Designing a small binder for a Triticinae thioredoxin domain

The target is a thioredoxin domain-containing protein from Triticinae.

Target sequence: MGCCGSNPVDEEEHLDYSSGNVTLITDLKSWEKKVEDAADANKTLVVKFSAVWCGPCRIAAPTYAELSLKHSDLVFVSVDVDELPELVTQFDVRATPTFIFLRDKEEIDKLVGGNQADLQQKFEPYCRPGDDVMSKQSFEDKT

Starting binder: PSLAERRYERMLRFLEYAYGVEPDEADREELKRLVENGEYEELWEFLEERYGIDFARAPKRVAQ

Folding the sequences together gives this model.
Amino acid sequence: MGCCGSNPVDEEEHLDYSSGNVTLITDLKSWEKKVEDAADANKTLVVKFSAVWCGPCRIAAPTYAELSLKHSDLVFVSVDVDELPELVTQFDVRATPTFIFLRDKEEIDKLVGGNQADLQQKFEPYCRPGDDVMSKQSFEDKT
Amino acid sequence: PSLAERRYERMLRFLEYAYGVEPDEADREELKRLVENGEYEELWEFLEERYGIDFARAPKRVAQ
Repeated sequence: MGCCGSNPVDEEEHLDYSSGNVTLITDLKSWEKKVEDAADANKTLVVKFSAVWCGPCRIAAPTYAELSLKHSDLVFVSVDVDELPELVTQFDVRATPTFIFLRDKEEIDKLVGGNQADLQQKFEPYCRPGDDVMSKQSFEDKT
Repeated sequence: PSLAERRYERMLRFLEYAYGVEPDEADREELKRLVENGEYEELWEFLEERYGIDFARAPKRVAQ
């Protein structure tokens, strides 16, 4: 019986994204810095609004972490709606999970709910041919 | 309001909004206690057992 999974007690108070490249945002200062950094890097910032009591949020967490690894051209963060109600008001978040997409600090898209197929489909525009290395060995017929 | 109270009130709104569940007074007392104690695994089990919610499935009313 080896040591398994996460050690931090924080897992029970924050959802576990340790298998991916997701930044947990716990205060407005870190939020503002992350938003600024994404804009400076000319990257879309993906924000998952979640809550510790939200079952669908916990179910969606592994998929969100996986997407963060697949889409290195995007920046992924998670926000607890009860810890940062200011952001809930700012983005009019009425359900969890809710995924907000920011470009240059402005909302460009929103996905409400934790449906796995909807979440994967929302990222399809970012899975253009550059993300599929195996298709490079095909006959390059893309029309 | 405290963090625990904010979590509890938002959770209640989520249950109604996403699943159409409005807990009675006795269930509300238990849910509030579970949130205040940070017992979220027990909370999910309580909701699944009492209201038949399957958190692995998409909620019925997510976009409202």

Nothing here is measured: the structures are computed, and every effect on binding reflects how a prediction model judges the interface.

What happens on changing binder arginine 7 to isoleucine and arginine 10 to glutamine? Both sit in the first helix against target Trp53; Arg7 forms salt bridges with target Asp80, Asp82 and Glu83, and Arg10 with Asp82. Predicted affinity falls, and the starting design remains the incumbent, the best so far. The variant cannot be placed reliably, probably because neutral side chains leave this acidic patch without partners.

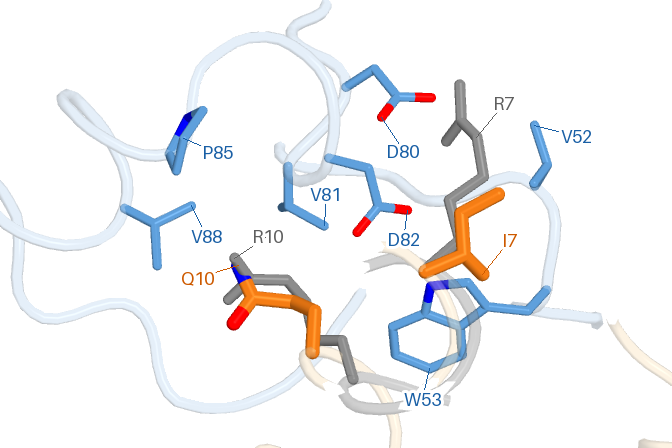
Arginine 7 to isoleucine and arginine 10 to glutamine near target Trp53, Asp80 and Asp82, with old side chains gray, new ones orange and target residues blue. Only one of the repeated predictions is pictured each time, with dashes for its possible hydrogen bonds; only those that persist from model to model count as bonds in the text.

How does the binder respond to tyrosine 17 to methionine and phenylalanine 55 to histidine? Tyr17, in the first helix, grazes target Arg94, while Phe55, in the C-terminal loop, rests on target Gly55 and Pro56. The pair is predicted to be harmless but no advance, so the incumbent stays. Met17 finds no lasting partner and His55 only skims the surface, although binder Arg7 gains a salt bridge to target Glu13. Neither original ring appears essential.

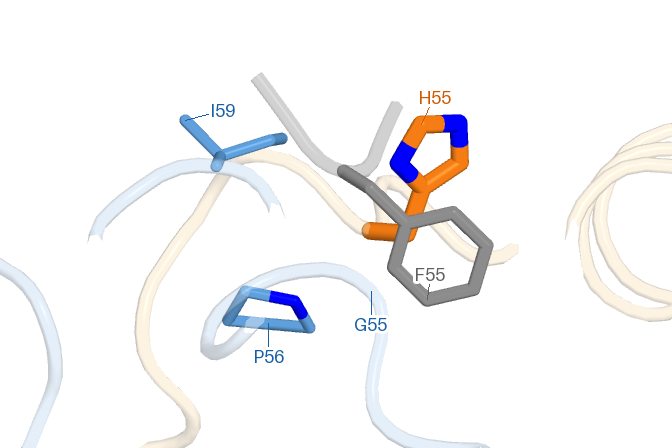
Phenylalanine 55 to histidine beside target Gly55, Pro56 and Ile59.

What about arginine 7 to tyrosine with alanine 63 to isoleucine? Arg7 meets the acidic patch, and Ala63, in the loop, brushes target Val112. The calculation disfavors this step and leaves the binding arrangement uncertain. Tyrosine can pack and hydrogen-bond, but it lacks the charge that likely matters here.

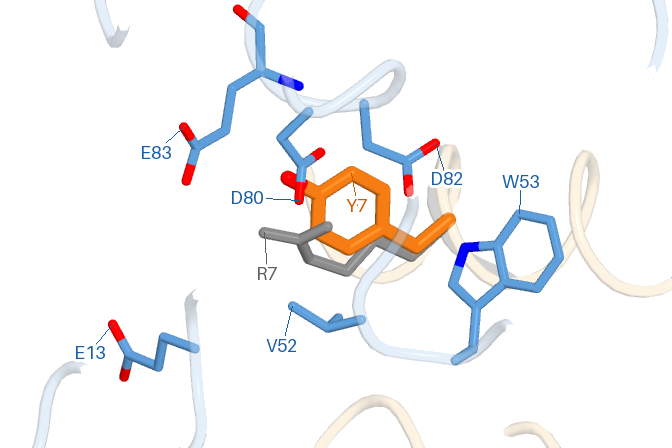
Arginine 7 to tyrosine, overlaid on the earlier design's pose, near target Trp53, Asp80, Asp82 and Glu83.

Where do alanine 58 to valine and alanine 63 to glutamine lead? These loop residues make only glancing contact with target Asn115 and Val112, respectively. Predicted affinity rises, and both changes enter the incumbent. Val58 lies against target Gly114 and Asn115, while Gln63 lightly reaches Val112, Asn115 and Asp118. Larger side chains may help the loop settle, though the credit cannot be divided.

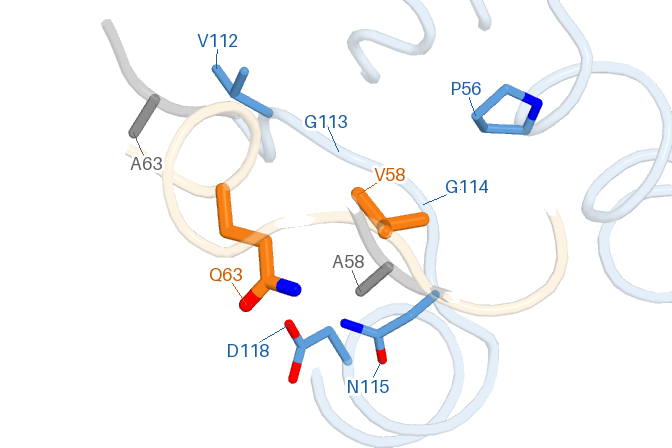
Alanine 58 to valine and alanine 63 to glutamine near target Val112, Gly114, Asn115 and Asp118.

What follows from arginine 6 to lysine and arginine 7 to valine? In the first helix, Arg6 hydrogen-bonds to the backbone of target Asp82, beside the salt bridges of Arg7. The step is predicted to diminish binding and is dropped. Lys6 loses steady contact, and Val7 touches target Trp53 and Asp82 without charge pairing. The binder shifts, bringing its Phe14 toward target Arg94, which suggests that these arginines help position the helix.

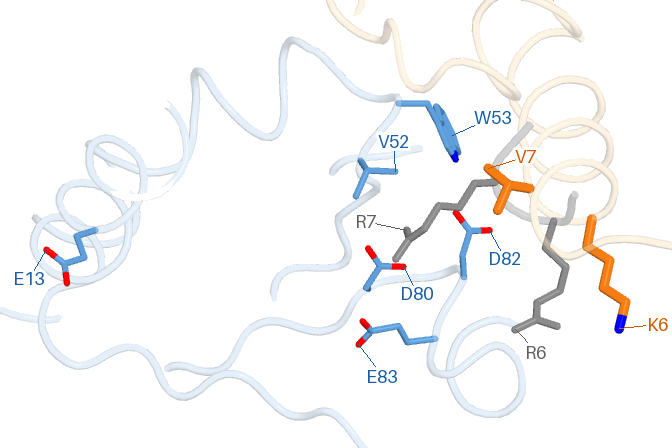
Arginine 7 to valine and arginine 6 to lysine near target Trp53, Asp80, Asp82 and Glu83.

How do arginine 7 to phenylalanine and glutamine 64 to methionine fare? Arg7 touches target Val52 and Trp53 as well as the acids; Gln64, at the binder's tip, grazes target Val112. Predicted affinity falls sharply, and the incumbent stands. No dependable arrangement emerges, but a hydrophobic ring is probably a poor neighbor for clustered carboxylates.

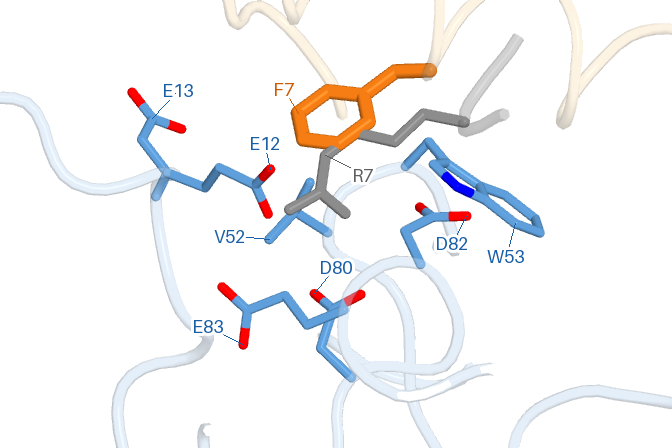
Arginine 7 to phenylalanine among target Val52, Trp53, Asp80, Asp82 and Glu83.

What comes of swapping charges, with arginine 10 to glutamate and glutamate 41 to lysine? Arg10 pairs with target Asp82 and hydrogen-bonds to the Val81 backbone, while Glu41, in the third helix, lightly meets target Arg58. The calculation strongly disfavors the swap, which is discarded. The variant's position is uncertain, but each change could put like charges together.

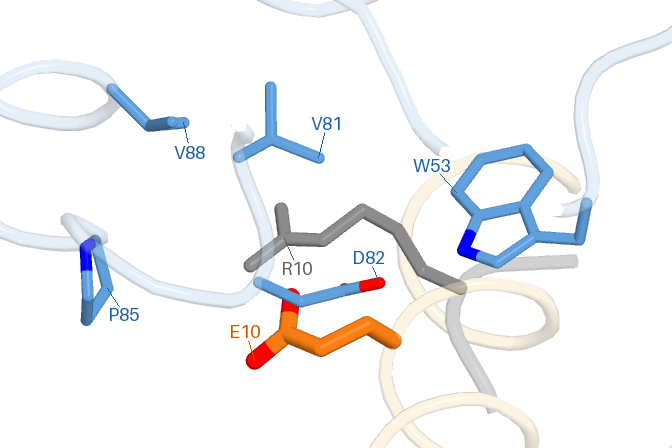
Arginine 10 to glutamate near target Trp53, Val81 and Asp82.

What is the effect of phenylalanine 14 to tyrosine and tryptophan 44 to tyrosine? Phe14, in the first helix, contacts target Trp53 and Pro56. Trp44, in the third, leans on target Trp53 and Arg58 and hydrogen-bonds to the Val52 and Trp53 backbone. The pair is predicted to boost binding and joins the incumbent. Tyr14 packs against target Trp53 and Ala95 and adds a hydrogen bond to the Thr96 backbone; Tyr44 keeps the Val52 bond and covers Trp53, Gly55 and Arg58. Tyrosine plausibly suits these sites by offering a ring for packing and a hydroxyl for exposed backbone.

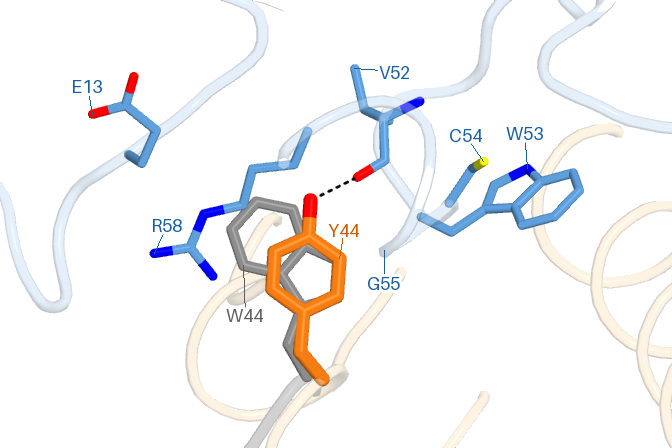
Tryptophan 44 to tyrosine beside target Val52, Trp53, Gly55 and Arg58.

What if the next changes are tyrosine 14 to arginine and tyrosine 44 to asparagine? Both rings contact target Trp53 and bond to nearby backbone. This step is predicted to be very harmful, so the tyrosines stay. With no trustworthy placement, the reason is tentative: polar groups alone probably cannot replace aromatic packing.

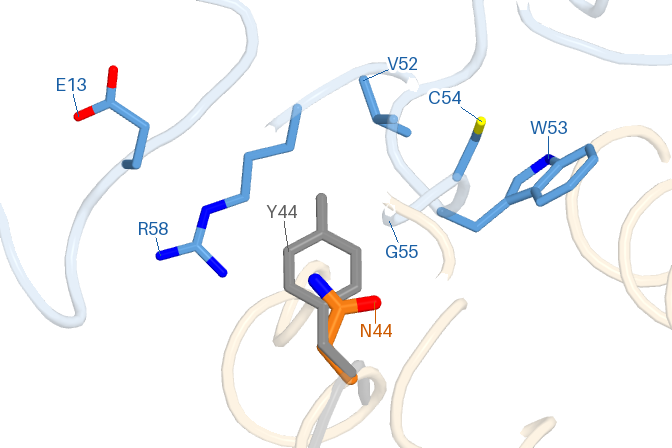
Tyrosine 44 to asparagine, overlaid on the earlier design's pose, near target Val52, Trp53, Gly55 and Arg58.

What does the calculation make of arginine 10 to asparagine and glutamine 64 to asparagine? Arg10 engages target Trp53, Val81 and Asp82, whereas Gln64 now has no regular partner. Predicted affinity falls, leaving the incumbent in place. Asn10 hydrogen-bonds to Asp82 but gives up the salt bridge and packing, and Asn64 stays free. Lost reach and charge at position 10 are the likelier cause.

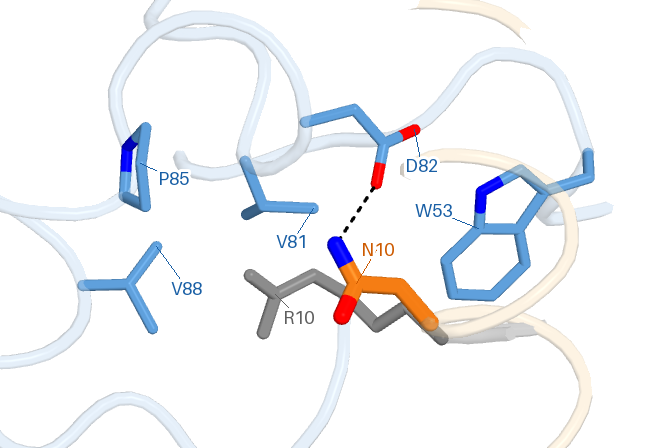
Arginine 10 to asparagine near target Trp53, Val81 and Asp82.

How about methionine 11 to glutamine with phenylalanine 55 to leucine? Met11, in the first helix, lies against target Trp53, and Phe55 covers target Gly55 and Pro56. The step is predicted to diminish binding greatly and is set aside. Gln11 still meets Trp53, and Leu55 keeps only Gly55. These modest differences hardly explain the drop, though a polar amide may suit the tryptophan less well than methionine does.

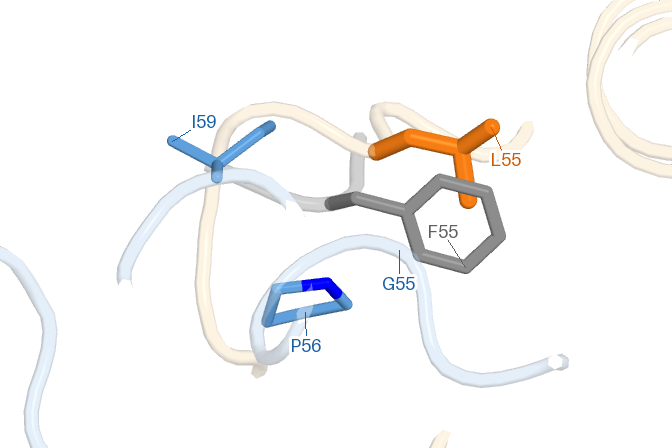
Phenylalanine 55 to leucine near target Gly55, Pro56 and Ile59.

What results from phenylalanine 55 to valine and alanine 56 to lysine? Next to Phe55's contact with target Gly55 and Pro56, loop residue Ala56 brushes target Ile59 and Asn115. The calculation favors this pair, and it is carried forward. Val55 makes only light contact, but Lys56 packs against Ile59, presumably through its hydrocarbon stem. Binder Tyr17 also settles on target Arg94 and Tyr40 returns to target Trp53, while some loop contacts lapse. The gain may come from this wider adjustment.

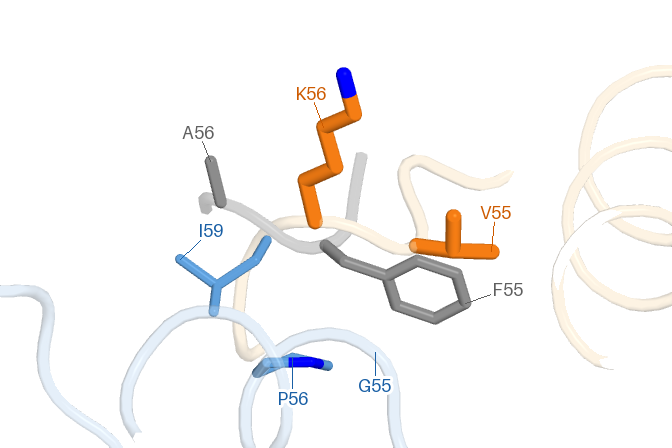
Phenylalanine 55 to valine and alanine 56 to lysine beside target Gly55, Pro56 and Ile59.

What happens with arginine 7 to tyrosine and tyrosine 44 to valine? Arg7 pairs with target Asp80 and Glu83, and Tyr44 packs and hydrogen-bonds along target Trp53, Gly55 and Arg58. Predicted affinity falls steeply, and neither change is kept. The model cannot position the variant with confidence, plausibly because anchors on both helices are gone.

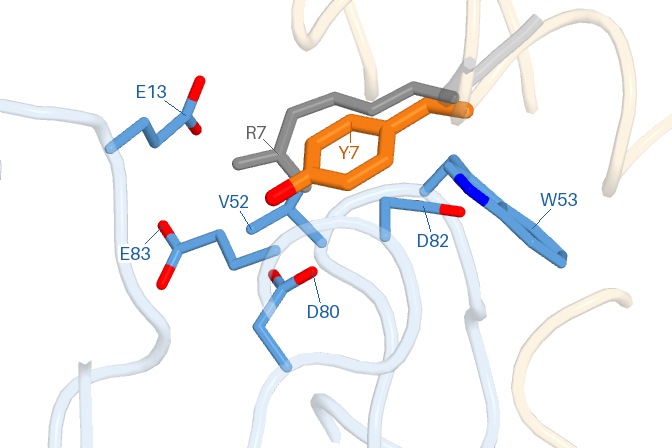
Arginine 7 to tyrosine, overlaid on the earlier design's pose, near target Val52, Trp53, Asp80 and Glu83.

How do arginine 57 to lysine and valine 62 to leucine compare with the incumbent? In the loop, Arg57 skims target Pro56 and Val62 rests on target Ala95. Predicted affinity is essentially unchanged, so the incumbent holds. Both replacements keep those contacts, as might be expected when the chemistry is conserved, while a few others trade places.

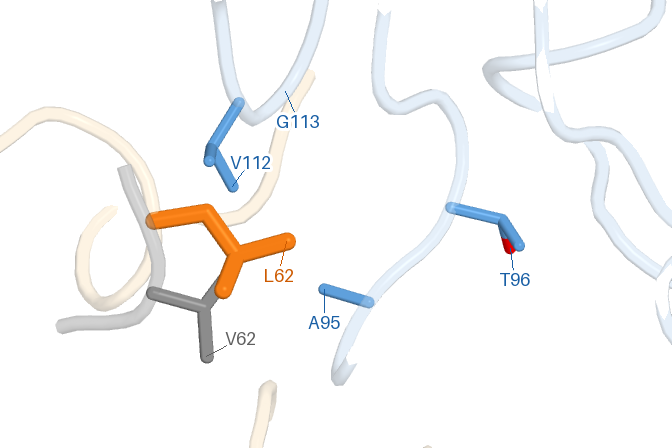
Valine 62 to leucine near target Ala95, Thr96, Val112 and Gly113.

What follows from leucine 3 to aspartate and tyrosine 40 to phenylalanine? Leu3, early in the first helix, touches target Glu12, Asp82 and Glu83. Tyr40, in the third, contacts target Val52, Trp53 and Arg58 and hydrogen-bonds to Glu13. The pair is strongly disfavored by the calculation and goes no further. Asp3 loses contact, likely repelled by the acids, and Phe40 stays on Val52 and Trp53 but has no hydroxyl for Glu13. Either change could be responsible.

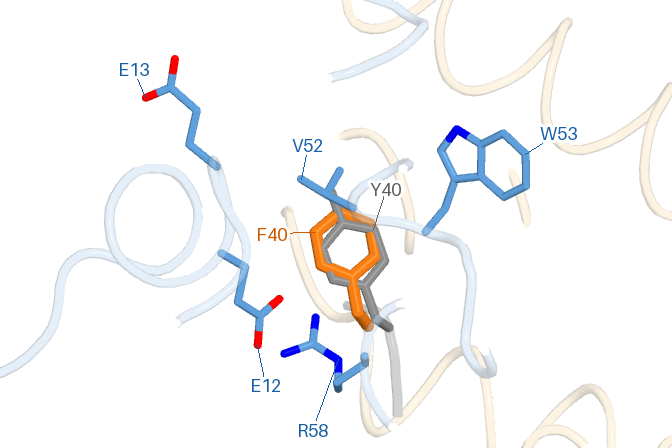
Tyrosine 40 to phenylalanine near target Glu12, Glu13, Val52 and Trp53.

Where do arginine 6 to leucine and arginine 10 to glutamine leave the design? These arginines bond to the target backbone at Asp82 and Val81, respectively, and Arg10 also pairs with Asp82's charge. The changes are predicted to be very harmful and are rejected. Both new residues merely graze the target, and binder Tyr44 loses its packing on target Trp53. The missing polar bonds probably loosen the whole interface.

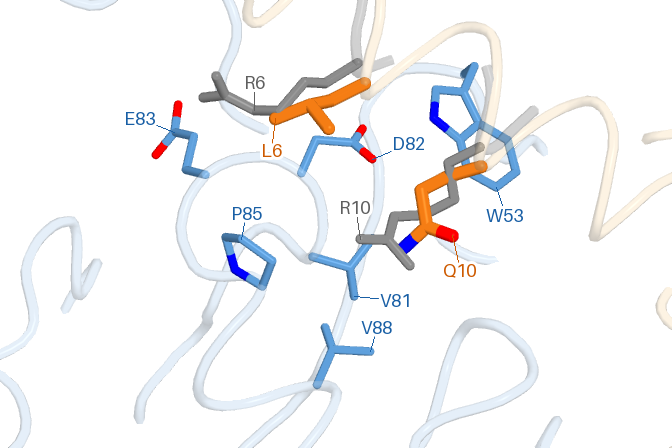
Arginine 10 to glutamine and arginine 6 to leucine near target Trp53, Val81, Asp82 and Glu83.

What about methionine 11 to isoleucine and tyrosine 14 to tryptophan? Both contact target Trp53, and Tyr14 also bonds to the target's Thr96 backbone. Predicted affinity falls a long way, so the incumbent remains. The replacements still pack against Trp53, but the Thr96 bond disappears, as does the backbone bond from binder Arg7 to Trp53. Branching or extra bulk may disturb a close fit.

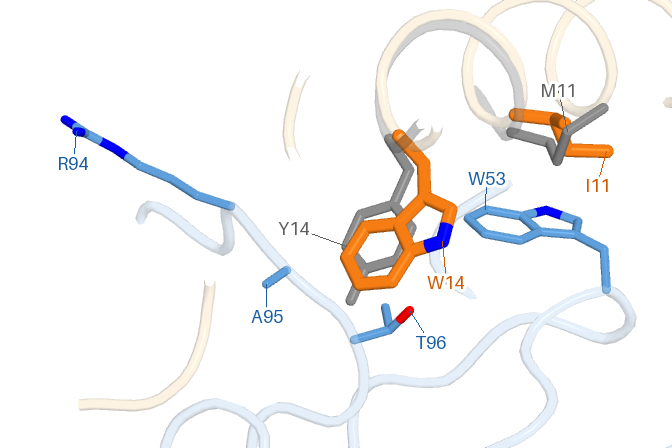
Tyrosine 14 to tryptophan and methionine 11 to isoleucine near target Trp53, Ala95 and Thr96.

What is the effect of arginine 6 to lysine with tyrosine 17 to threonine? Arg6 bonds to the backbone of target Asp82, and Tyr17 lies on target Arg94. The step is predicted to diminish binding and is not adopted. Lys6 keeps its charge but loses the hydrogen bond, and Thr17 no longer holds contact. Since an earlier step tolerates losing Tyr17, Arg6 may matter more, though Tyr17's contact has grown since then.

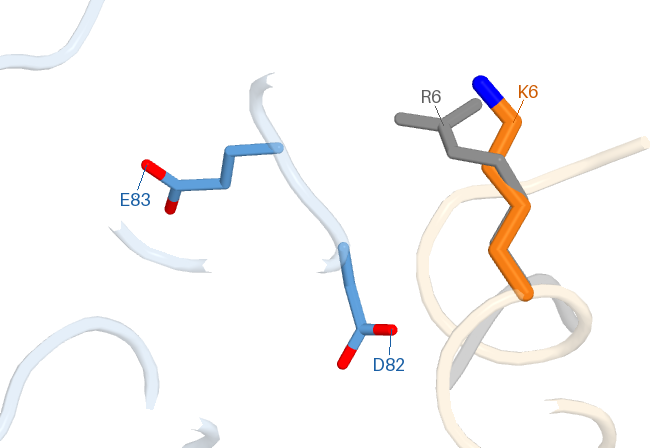
Arginine 6 to lysine beside target Asp82 and Glu83.

The best design overall is therefore the incumbent carrying Tyr14, Tyr44, Val55, Lys56, Val58 and Gln63. The calculation favors it strongly over the start and is confident of its interface.

Final binder: PSLAERRYERMLRYLEYAYGVEPDEADREELKRLVENGEYEELYEFLEERYGIDVKRVPKRVQQ

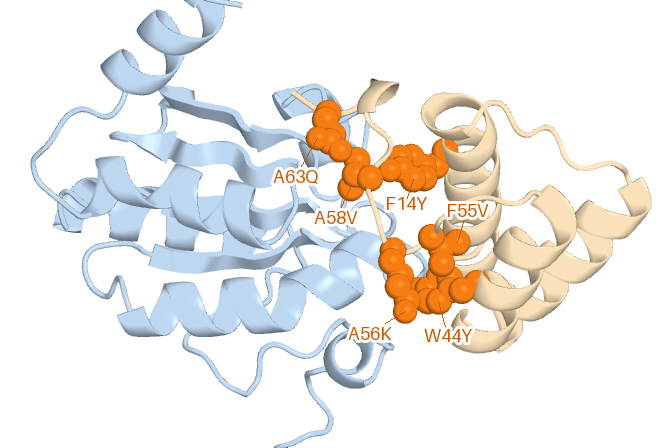
The whole final complex, with the target pale blue, the binder pale orange and side chains that differ from the start as orange spheres.

What does this target want from a binder? The predictions favor surrounding target Trp53 with binder Met11, Tyr14, Tyr40, Leu43 and Tyr44, the tyrosines also supplying hydrogen bonds. They favor arginines at binder positions 6, 7 and 10, facing the target's acidic stretch from Asp80 to Glu83. The binder's loop is more adaptable, accepting valine at 55 alongside lysine at 56, and valine at 58 alongside glutamine at 63. Because changes come in pairs, individual roles remain inferences, but the predictions argue against replacing those arginines, putting negative charge at binder position 3 or 10, exchanging Met11, or trading the tyrosines around Trp53 for nonaromatic side chains or rings without a hydroxyl.